# Designing a minibinder against a FAS1-like dehydratase domain

The target is a FAS1-like dehydratase domain-containing protein from Pseudomonadota.

Target sequence: MIDRALIGTTVASGAVHVERGRLRLFAKAVGLRDPACFDLDAARAAGYPDLLVPPTYAFTLESDLPGRRAIAEVLGVPPARMLHGEQSFEWLGDAFAGQTLHVSARITGIESKKGGLLEAVERRTTVTHADGRPVANLVSVLVVRHG

Starting binder sequence: MTARVIVETPDMRVEVIVTEKDGKLTRFLKGKFGEKAQKFFEKAILRMLQIFDEETERLKKLLRAQ

Co-folded model of the target and the binder:
């Protein structure tokens, strides 16, 4: 059984500089259609100061943090027992290339399911501007099998 | 005004919600992953993001046509 004292543990925290090159690679990999996310002329024609960060880019920001810890390591469970249950994303505000975004990921819940055969671990990641204005909230639900 | 779609595949269920209130557009994405998604989870995530991008544009057009 996963230790409930881990609720509240920060698993990654820091700042990420948004680079045009990384945004362009992300846009190509996902197949984004809004040229403001990958074409600087299109972004400026739309009135943006630089390439627009698509809401889903926030999904990649945690992996860019130095010193992030693998969630299986934090939980003390074998990665082979972990399944990805759910992923959600809430878009709260705009961000652009050239900005620095603050990212914080925390374990926010651990819940037993199916008589203890499964445990659901909730991780919430918040993304804000340097001044605290919100950009995005992500929620990951990982499922640990004990059977 | 709110528009919503659910896309189901053998691998996952994806929900996309677009809301417009007071001139502000709010977007929400949720993916629930099945067993097949686990073998190639990075591809499942990428597909979820592609669905989100495609469906967001379709839902925005729907809201504007109202």
């Amino acid at each position: 059984m996963i230790d409930r004292a881990l609720i509240g543990t920060t698993v990654a925290s820091g700042a990420v500089h948004v680079e045009r090159g990384r945004l362009r690679l992300f846009a190509k990999a996902v197949g984004l259609r809004d040229p403001a996310c990958f074409d600087l002329d299109a972004a400026r024609a739309a009135g943006y100061p630089d390439l627009l960060v698509p809401p889903t880019y926030a999904f990649t920001l945690e992996s860019d943090l130095p010193g992030r810890r693998a969630i299986a390591e934090v939980l003390g469970v074998p990665p082979a027992r972990m399944l990805h249950g759910e992923q959600s994303f809430e878009w709260l505000g705009d961000a652009f290339a050239g900005q620095t975004l603050h990212v914080s990921a925390r374990i926010t819940g651990i819940e037993s399911k199916k008589g203890g055969l499964l445990e659901a671990v909730e991780r919430r990641t918040t993304v804000t501007h340097a001044d605290g204005r919100p950009v995005a909230n992500l929620v990951s639900v990982l499922v640990v099998r004990h059977g | 005004m709110t528009a919503r779609v659910i896309v189901e595949t053998p691998d996952m269920r994806v929900e996309v919600i677009v809301t417009e209130k007071d001139g502000k557009l709010t977007r929400f994405l949720k993916g629930k992953f099945g067993e097949k998604a686990q073998k190639f989870f990075e591809k499942a995530i990428l597909r979820m993001l592609q669905i989100f991008d495609e469906e967001t544009e379709r839902l925005k057009k729907l809201l504007r046509a109202q």

All structures and binding effects described here are predicted by computation, and none has been measured.

## 1. Lys32 to Met and Gln50 to Trp

The predicted effect of editing the binder's Lys32 to Met and Gln50 to Trp is weaker binding. Met32 still rests against target Glu86, but without a complementary charge. Trp50 touches target Val30 and Gly31, giving up the glutamine's hydrogen bond to the Val30 backbone. Either loss could be responsible. The starting design remains the parent, the best design so far and the basis for the next variant.

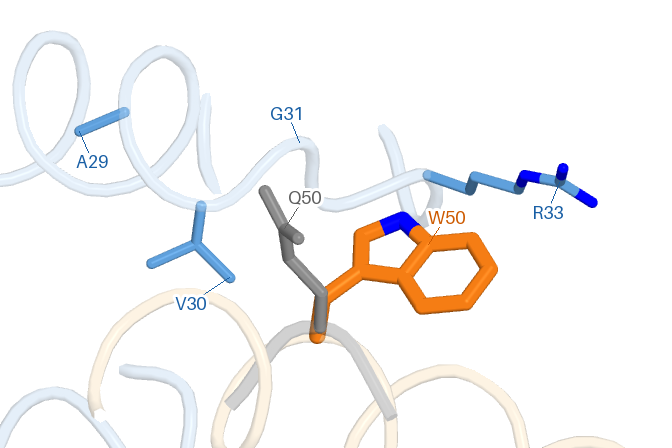
Gln50 to Trp beside target Ala29, Val30, Gly31 and Arg33, with the old side chain gray, the new one orange and target residues blue. Throughout, dashed lines are the polar contacts of just the one model drawn; the description keeps to bonds found in a majority of the models.

## 2. Gly31 to Gln and Phe33 to His

With Gly31 to Gln and Phe33 to His in place, the binder is predicted to fall far short of the parent. In the parent, these strand residues form backbone hydrogen bonds with target Gln87 and Gly85, respectively, and Phe33 lies against target His84, Glu86 and Gln87. The variant cannot be placed reliably on the target, so disruption of this strand pairing is only an inference. Neither edit is kept.

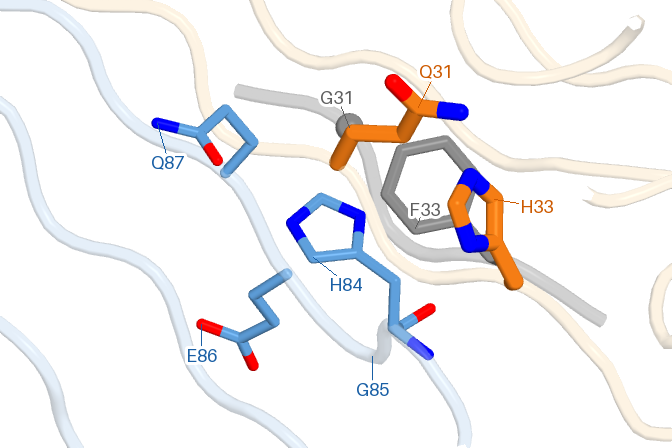
Gly31 to Gln and Phe33 to His, with target His84, Gly85, Glu86 and Gln87.

## 3. Phe33 to Asn and Met48 to Asn

If the binder acquires Phe33 to Asn and Met48 to Asn, the complex is expected to be much less stable. Both original side chains touch target Gln87, one from a strand and the other from a helix. Short, polar asparagines plausibly fail to replace their hydrophobic bulk, although no dependable bound structure is available to confirm this. The parent is unchanged.

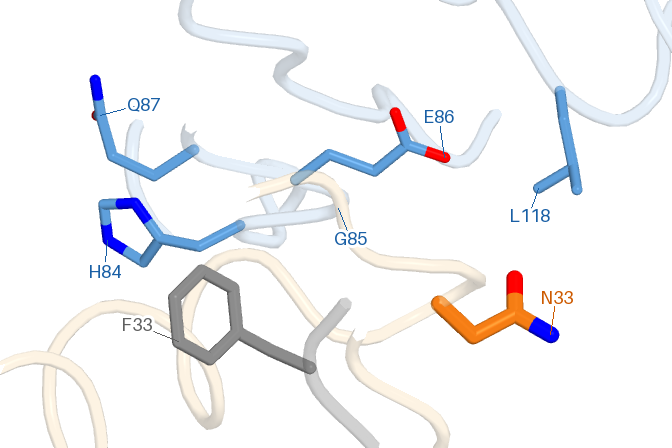
Phe33 to Asn, with the variant superimposed on the parent's pose, beside target His84, Gly85, Glu86, Gln87 and Leu118.

## 4. Gly31 to Ala

In terms of predicted binding, Gly31 to Ala makes the binder superior to the parent. The backbone hydrogen bond to target Gln87 persists. Elsewhere, binder Met48 gains contact with target Phe59 and binder Phe52 with target Phe89, while binder Gln50 loses its hydrogen bond to target Val30. Alanine is less flexible than glycine and may steady the strand while adding little bulk. The edit is carried forward.

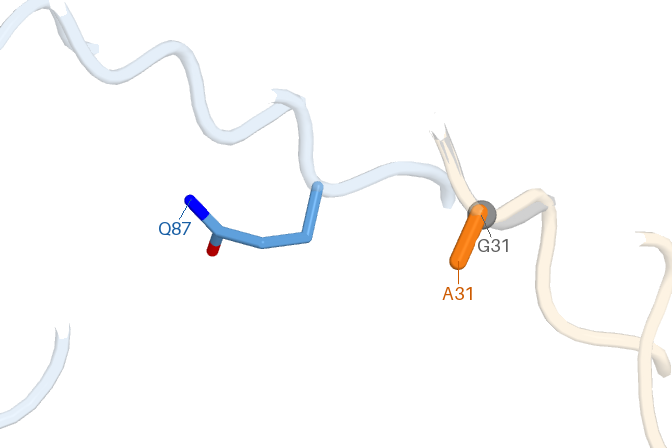
Gly31 to Ala beside target Gln87.

## 5. Leu49 to Ala and Asp53 to Phe

Compared with the parent, the binder carrying Leu49 to Ala and Asp53 to Phe shows essentially no change in computed affinity. Ala49 still touches target Val30 and Thr56 but no longer reaches Phe26. Phe53 stays against target Leu32 and trades a hydrogen bond to the Arg33 backbone for packing against Pro54 and Pro55. Gains and losses may cancel, and the parent is retained.

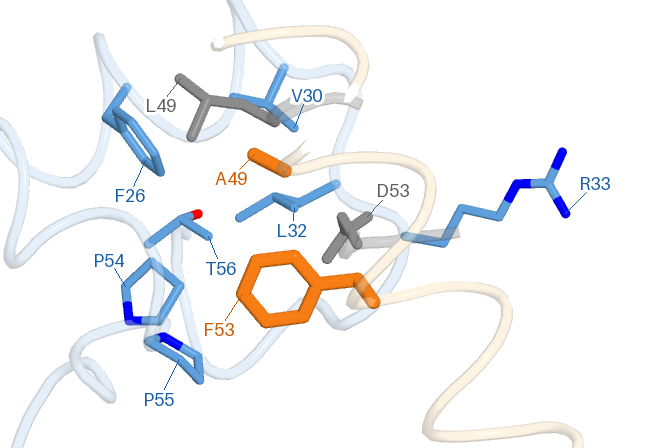
Leu49 to Ala and Asp53 to Phe among target Phe26, Val30, Leu32, Arg33, Pro54, Pro55 and Thr56.

## 6. Ala31 to Gln and Glu54 to Lys

The expected effect of Ala31 to Gln with Glu54 to Lys is much weaker binding. In the parent, Ala31 pairs with target Gln87 and Glu54 touches target Arg33. Glutamine may crowd the paired strand, while lysine would bring a positive charge toward the arginine. The variant's binding mode is too uncertain to distinguish these explanations, and both edits are dropped.

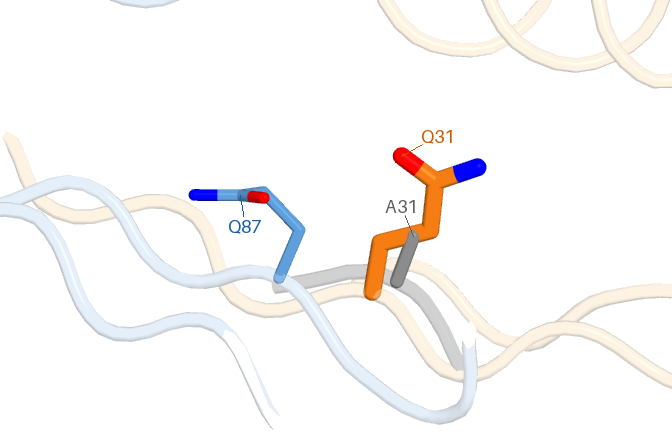
Ala31 to Gln beside target Gln87.

## 7. Arg27 to Trp and Gln38 to Glu

With Arg27 to Trp and Gln38 to Glu in place, the modelled binder underperforms the parent. Trp27 preserves the backbone pairing with target Trp91 and the packing against Pro55 and Trp91, but cannot form the salt bridge to Asp94. Glu38 keeps target Leu83 while losing both packing and hydrogen bonding with His84. Each edit removes a polar interaction that may matter, and neither is kept.

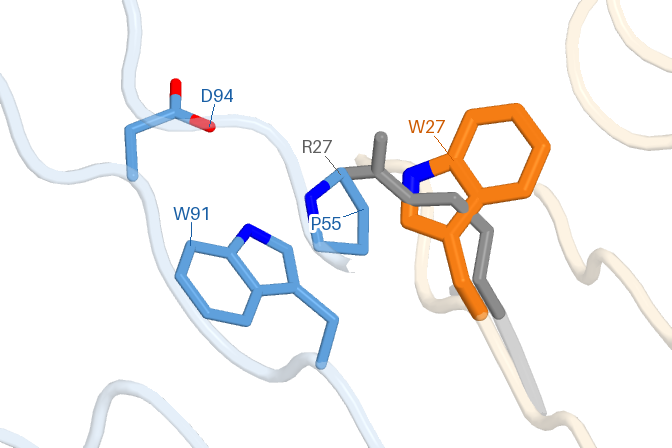
Arg27 to Trp with target Pro55, Trp91 and Asp94.

## 8. Val5 to Glu and Asp53 to Glu

Assuming the binder acquires Val5 to Glu and Asp53 to Glu, the complex is predicted to be about as stable as before. Position 5 has no persistent target contact in either form. Glu53 remains against target Leu32 and hydrogen-bonds to Thr56 instead of the Arg33 backbone. This may help offset losses elsewhere, including the salt bridge to target Asp94 and some packing against Phe89. The parent stands.

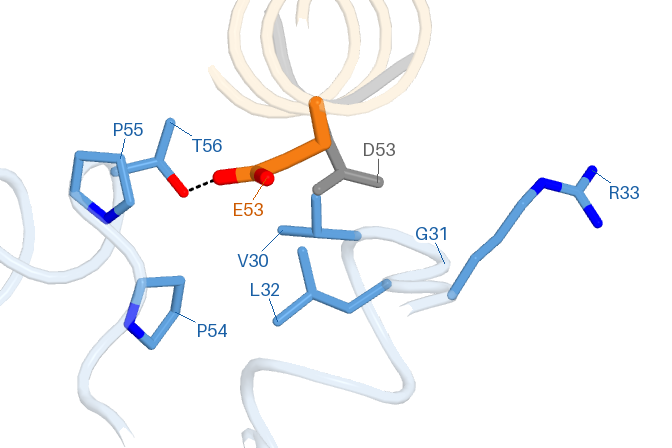
Asp53 to Glu among target Val30, Gly31, Leu32, Arg33, Pro54, Pro55 and Thr56.

## 9. Gln38 to Tyr

In computed binding, Gln38 to Tyr leaves the binder inferior to the parent. Tyr38 touches target Leu83 but neither packs against His84 nor hydrogen-bonds to its backbone. Nearby, binder Phe33 exchanges contact with target Gln87 for Gly85. The lost hold on His84 is a plausible cause, and the edit is not adopted.

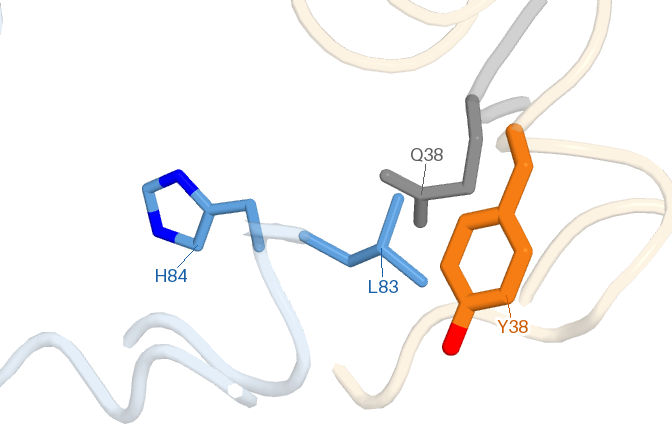
Gln38 to Tyr beside target Leu83 and His84.

## 10. Ala31 to Gln

Relative to the parent, the binder carrying only Ala31 to Gln shows a large loss of predicted affinity. The parent's backbone pairs here with target Gln87, whereas the variant has no trustworthy bound arrangement. Glutamine alone is therefore enough to do the damage, which may also account for variants 2 and 6. The position seems to have room for a methyl group but not for a long, polar side chain. Ala31 stays.

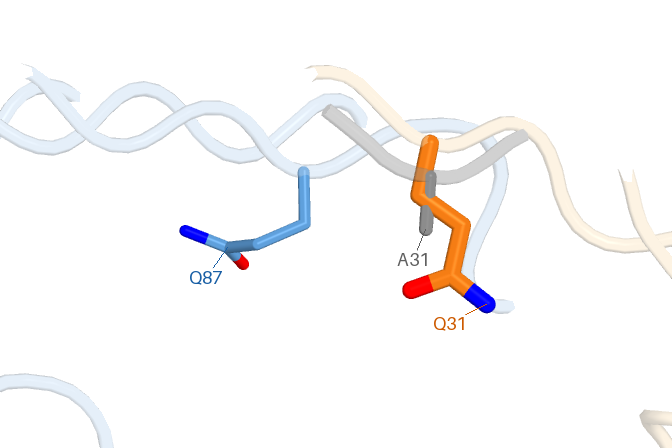
Ala31 to Gln, shown with target Gln87.

## 11. Gln38 to Met and Phe52 to Leu

The modelled effect of Gln38 to Met with Phe52 to Leu is that binding weakens. Met38 lies against target Leu83, His84 and Gly85 but lacks the hydrogen bond to the His84 backbone. Leu52 retains the phenylalanine's partners, target Thr56 and Phe89. As in variants 7 and 9, the missing hydrogen bond is suspect, although the smaller leucine may contribute. Both edits are discarded.

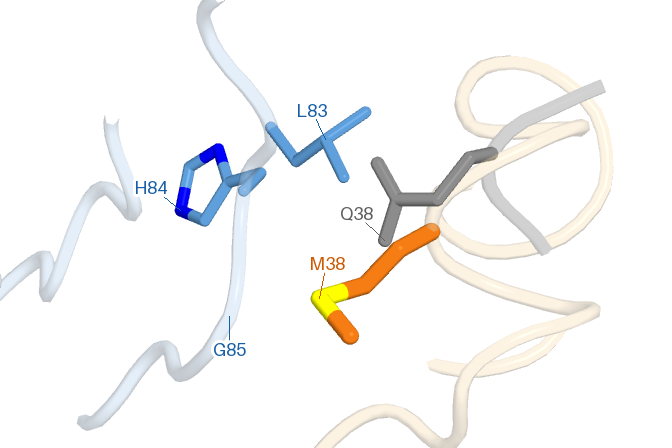
Gln38 to Met with target Leu83, His84 and Gly85.

## 12. Arg27 to Lys and Gln50 to Arg

With Arg27 to Lys and Gln50 to Arg in place, the binder is predicted to outbind the parent. Lys27 keeps its pairing and packing with target Trp91, though here it loses Pro55 and the Asp94 salt bridge. Arg50 adds hydrogen bonds to the backbone of target Ala29 and Val30, where glutamine only touched Val30. Arginine suits the exposed carbonyls at the end of a helix, which may outweigh the losses. Both edits are carried forward.

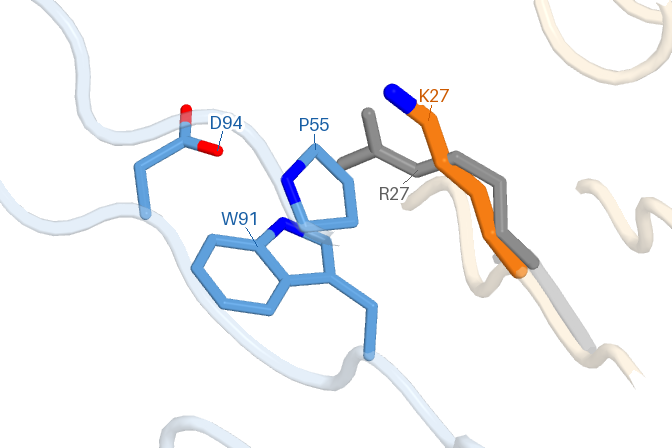
Arg27 to Lys with target Pro55, Trp91 and Asp94.

## 13. Lys27 to Arg and Phe28 to Leu

Should the binder acquire Lys27 to Arg and Phe28 to Leu, the complex is expected to be far less stable. Arg27 recovers target Pro55 and Asp94. Leu28 keeps target Glu90 but loses Ser88, and binder Lys30 loses both its contact with Ser88 and its salt bridge to target Glu86. Since earlier parents tolerate Arg27, suspicion falls on the missing aromatic ring, although that edit is not tested alone. The parent is retained.

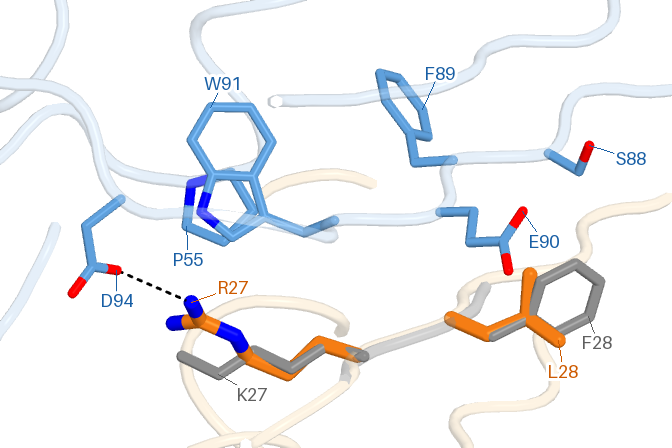
Lys27 to Arg and Phe28 to Leu with target Pro55, Ser88, Phe89, Glu90, Trp91 and Asp94.

## 14. Leu49 to Met and Phe52 to Met

For predicted binding, Leu49 to Met and Phe52 to Met make the binder superior to the parent. Met49 keeps target Phe26, Val30, Thr56 and Phe59 but releases Phe89, while Met52 keeps target Thr56 and Phe89 but releases Pro55. Binder Leu29 now reaches Pro55, and binder Glu57 meets target Asp34. Flexible methionines may fit this largely hydrophobic surface better, but the contacts alone do not explain the gain. Both edits enter the parent.

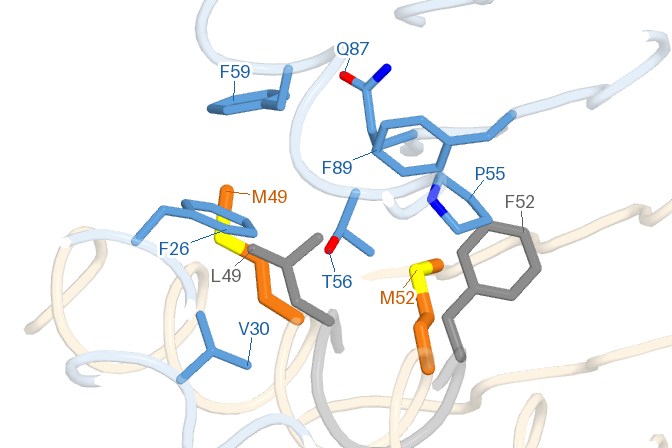
Leu49 to Met and Phe52 to Met among target Phe26, Val30, Pro55, Thr56, Phe59, Gln87 and Phe89.

## 15. Leu25 to Ile and Gln38 to Tyr

Compared with the parent, the binder carrying Leu25 to Ile and Gln38 to Tyr gains computed affinity. Leu25 only grazes target Trp91, and Ile25 grazes both Trp91 and Leu92. Tyr38 keeps the contact with target Leu83 and, unlike in variant 9, the hydrogen bond to the His84 backbone. Binder Phe33 loses its packing against target Glu86 and Gln87. Tyrosine's effect seems to depend on the surrounding sequence, though neither edit clearly explains the gain. Both are kept.

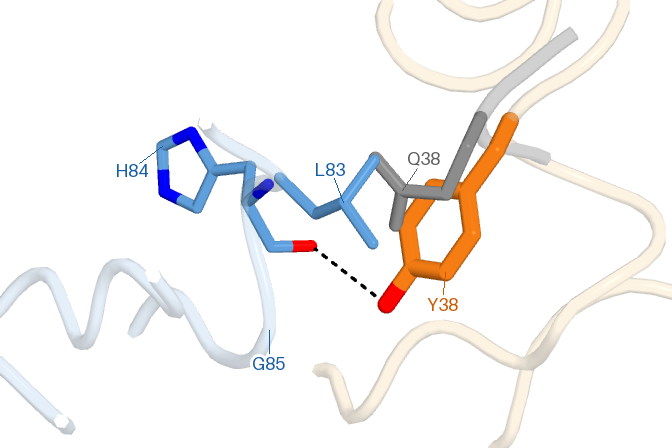
Gln38 to Tyr with target Leu83, His84 and Gly85.

## 16. Leu29 to Tyr

The predicted effect of Leu29 to Tyr is weaker binding. Tyr29 preserves the backbone pairing with target Phe89 and the packing against Pro55 and Phe89, and also reaches Thr56. However, binder Asp53 loses target Pro54 and its hydrogen bond to the Thr56 backbone, and binder Lys27 loses the salt bridge it makes to target Asp94 in this parent. The larger ring may displace its neighbors, and Leu29 is retained.

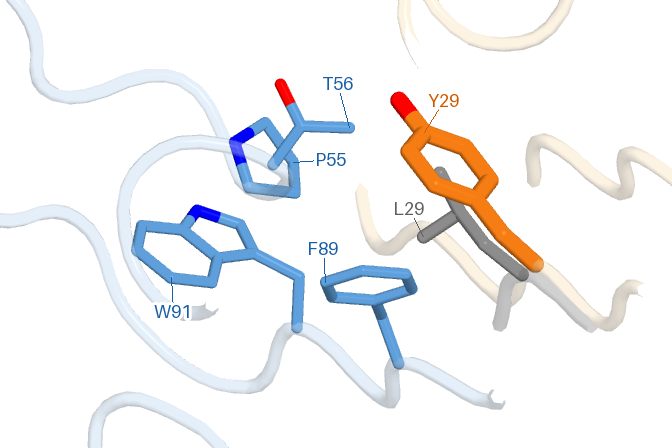
Leu29 to Tyr with target Pro55, Thr56, Phe89 and Trp91.

## The resulting design and the target's preferences

The best design is variant 15, which is predicted to bind far better than the starting design, with a confidently modelled interface. It carries Leu25 to Ile, Arg27 to Lys, Gly31 to Ala, Gln38 to Tyr, Leu49 to Met, Gln50 to Arg and Phe52 to Met.

Final binder sequence: MTARVIVETPDMRVEVIVTEKDGKITKFLKAKFGEKAYKFFEKAILRMMRIMDEETERLKKLLRAQ

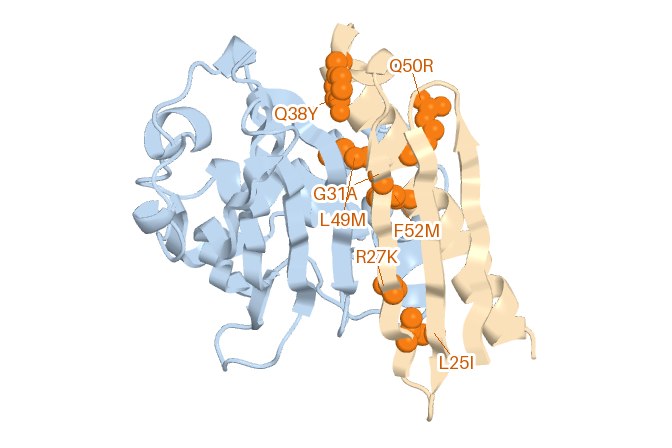
The final complex, with the target pale blue, the binder pale orange and side chains that differ from the start as orange spheres.

The predictions favor a binder strand whose positions 27, 29, 31 and 33 pair through the backbone with target Trp91, Phe89, Gln87 and Gly85. Along it they prefer a basic residue at 27, leucine at 29 and alanine at 31, with Lys30 facing target Glu86. Phenylalanine at 28 and 33 appears worth keeping, on the evidence of paired edits. Binder position 38 fares best when it hydrogen-bonds to the target His84 backbone, as glutamine does and tyrosine can.

On the binder helix, the favored combination places methionines at 49 and 52 against the patch formed by target Phe26, Val30, Thr56, Phe59 and Phe89. A hydrogen-bond donor, Arg50, meets the target backbone at Val30, while binder position 53 appears more permissive.

The predictions most clearly disfavor glutamine at binder position 31 and, less severely, tyrosine at 29. They also caution against added bulk that comes at the expense of existing hydrogen bonds and salt bridges.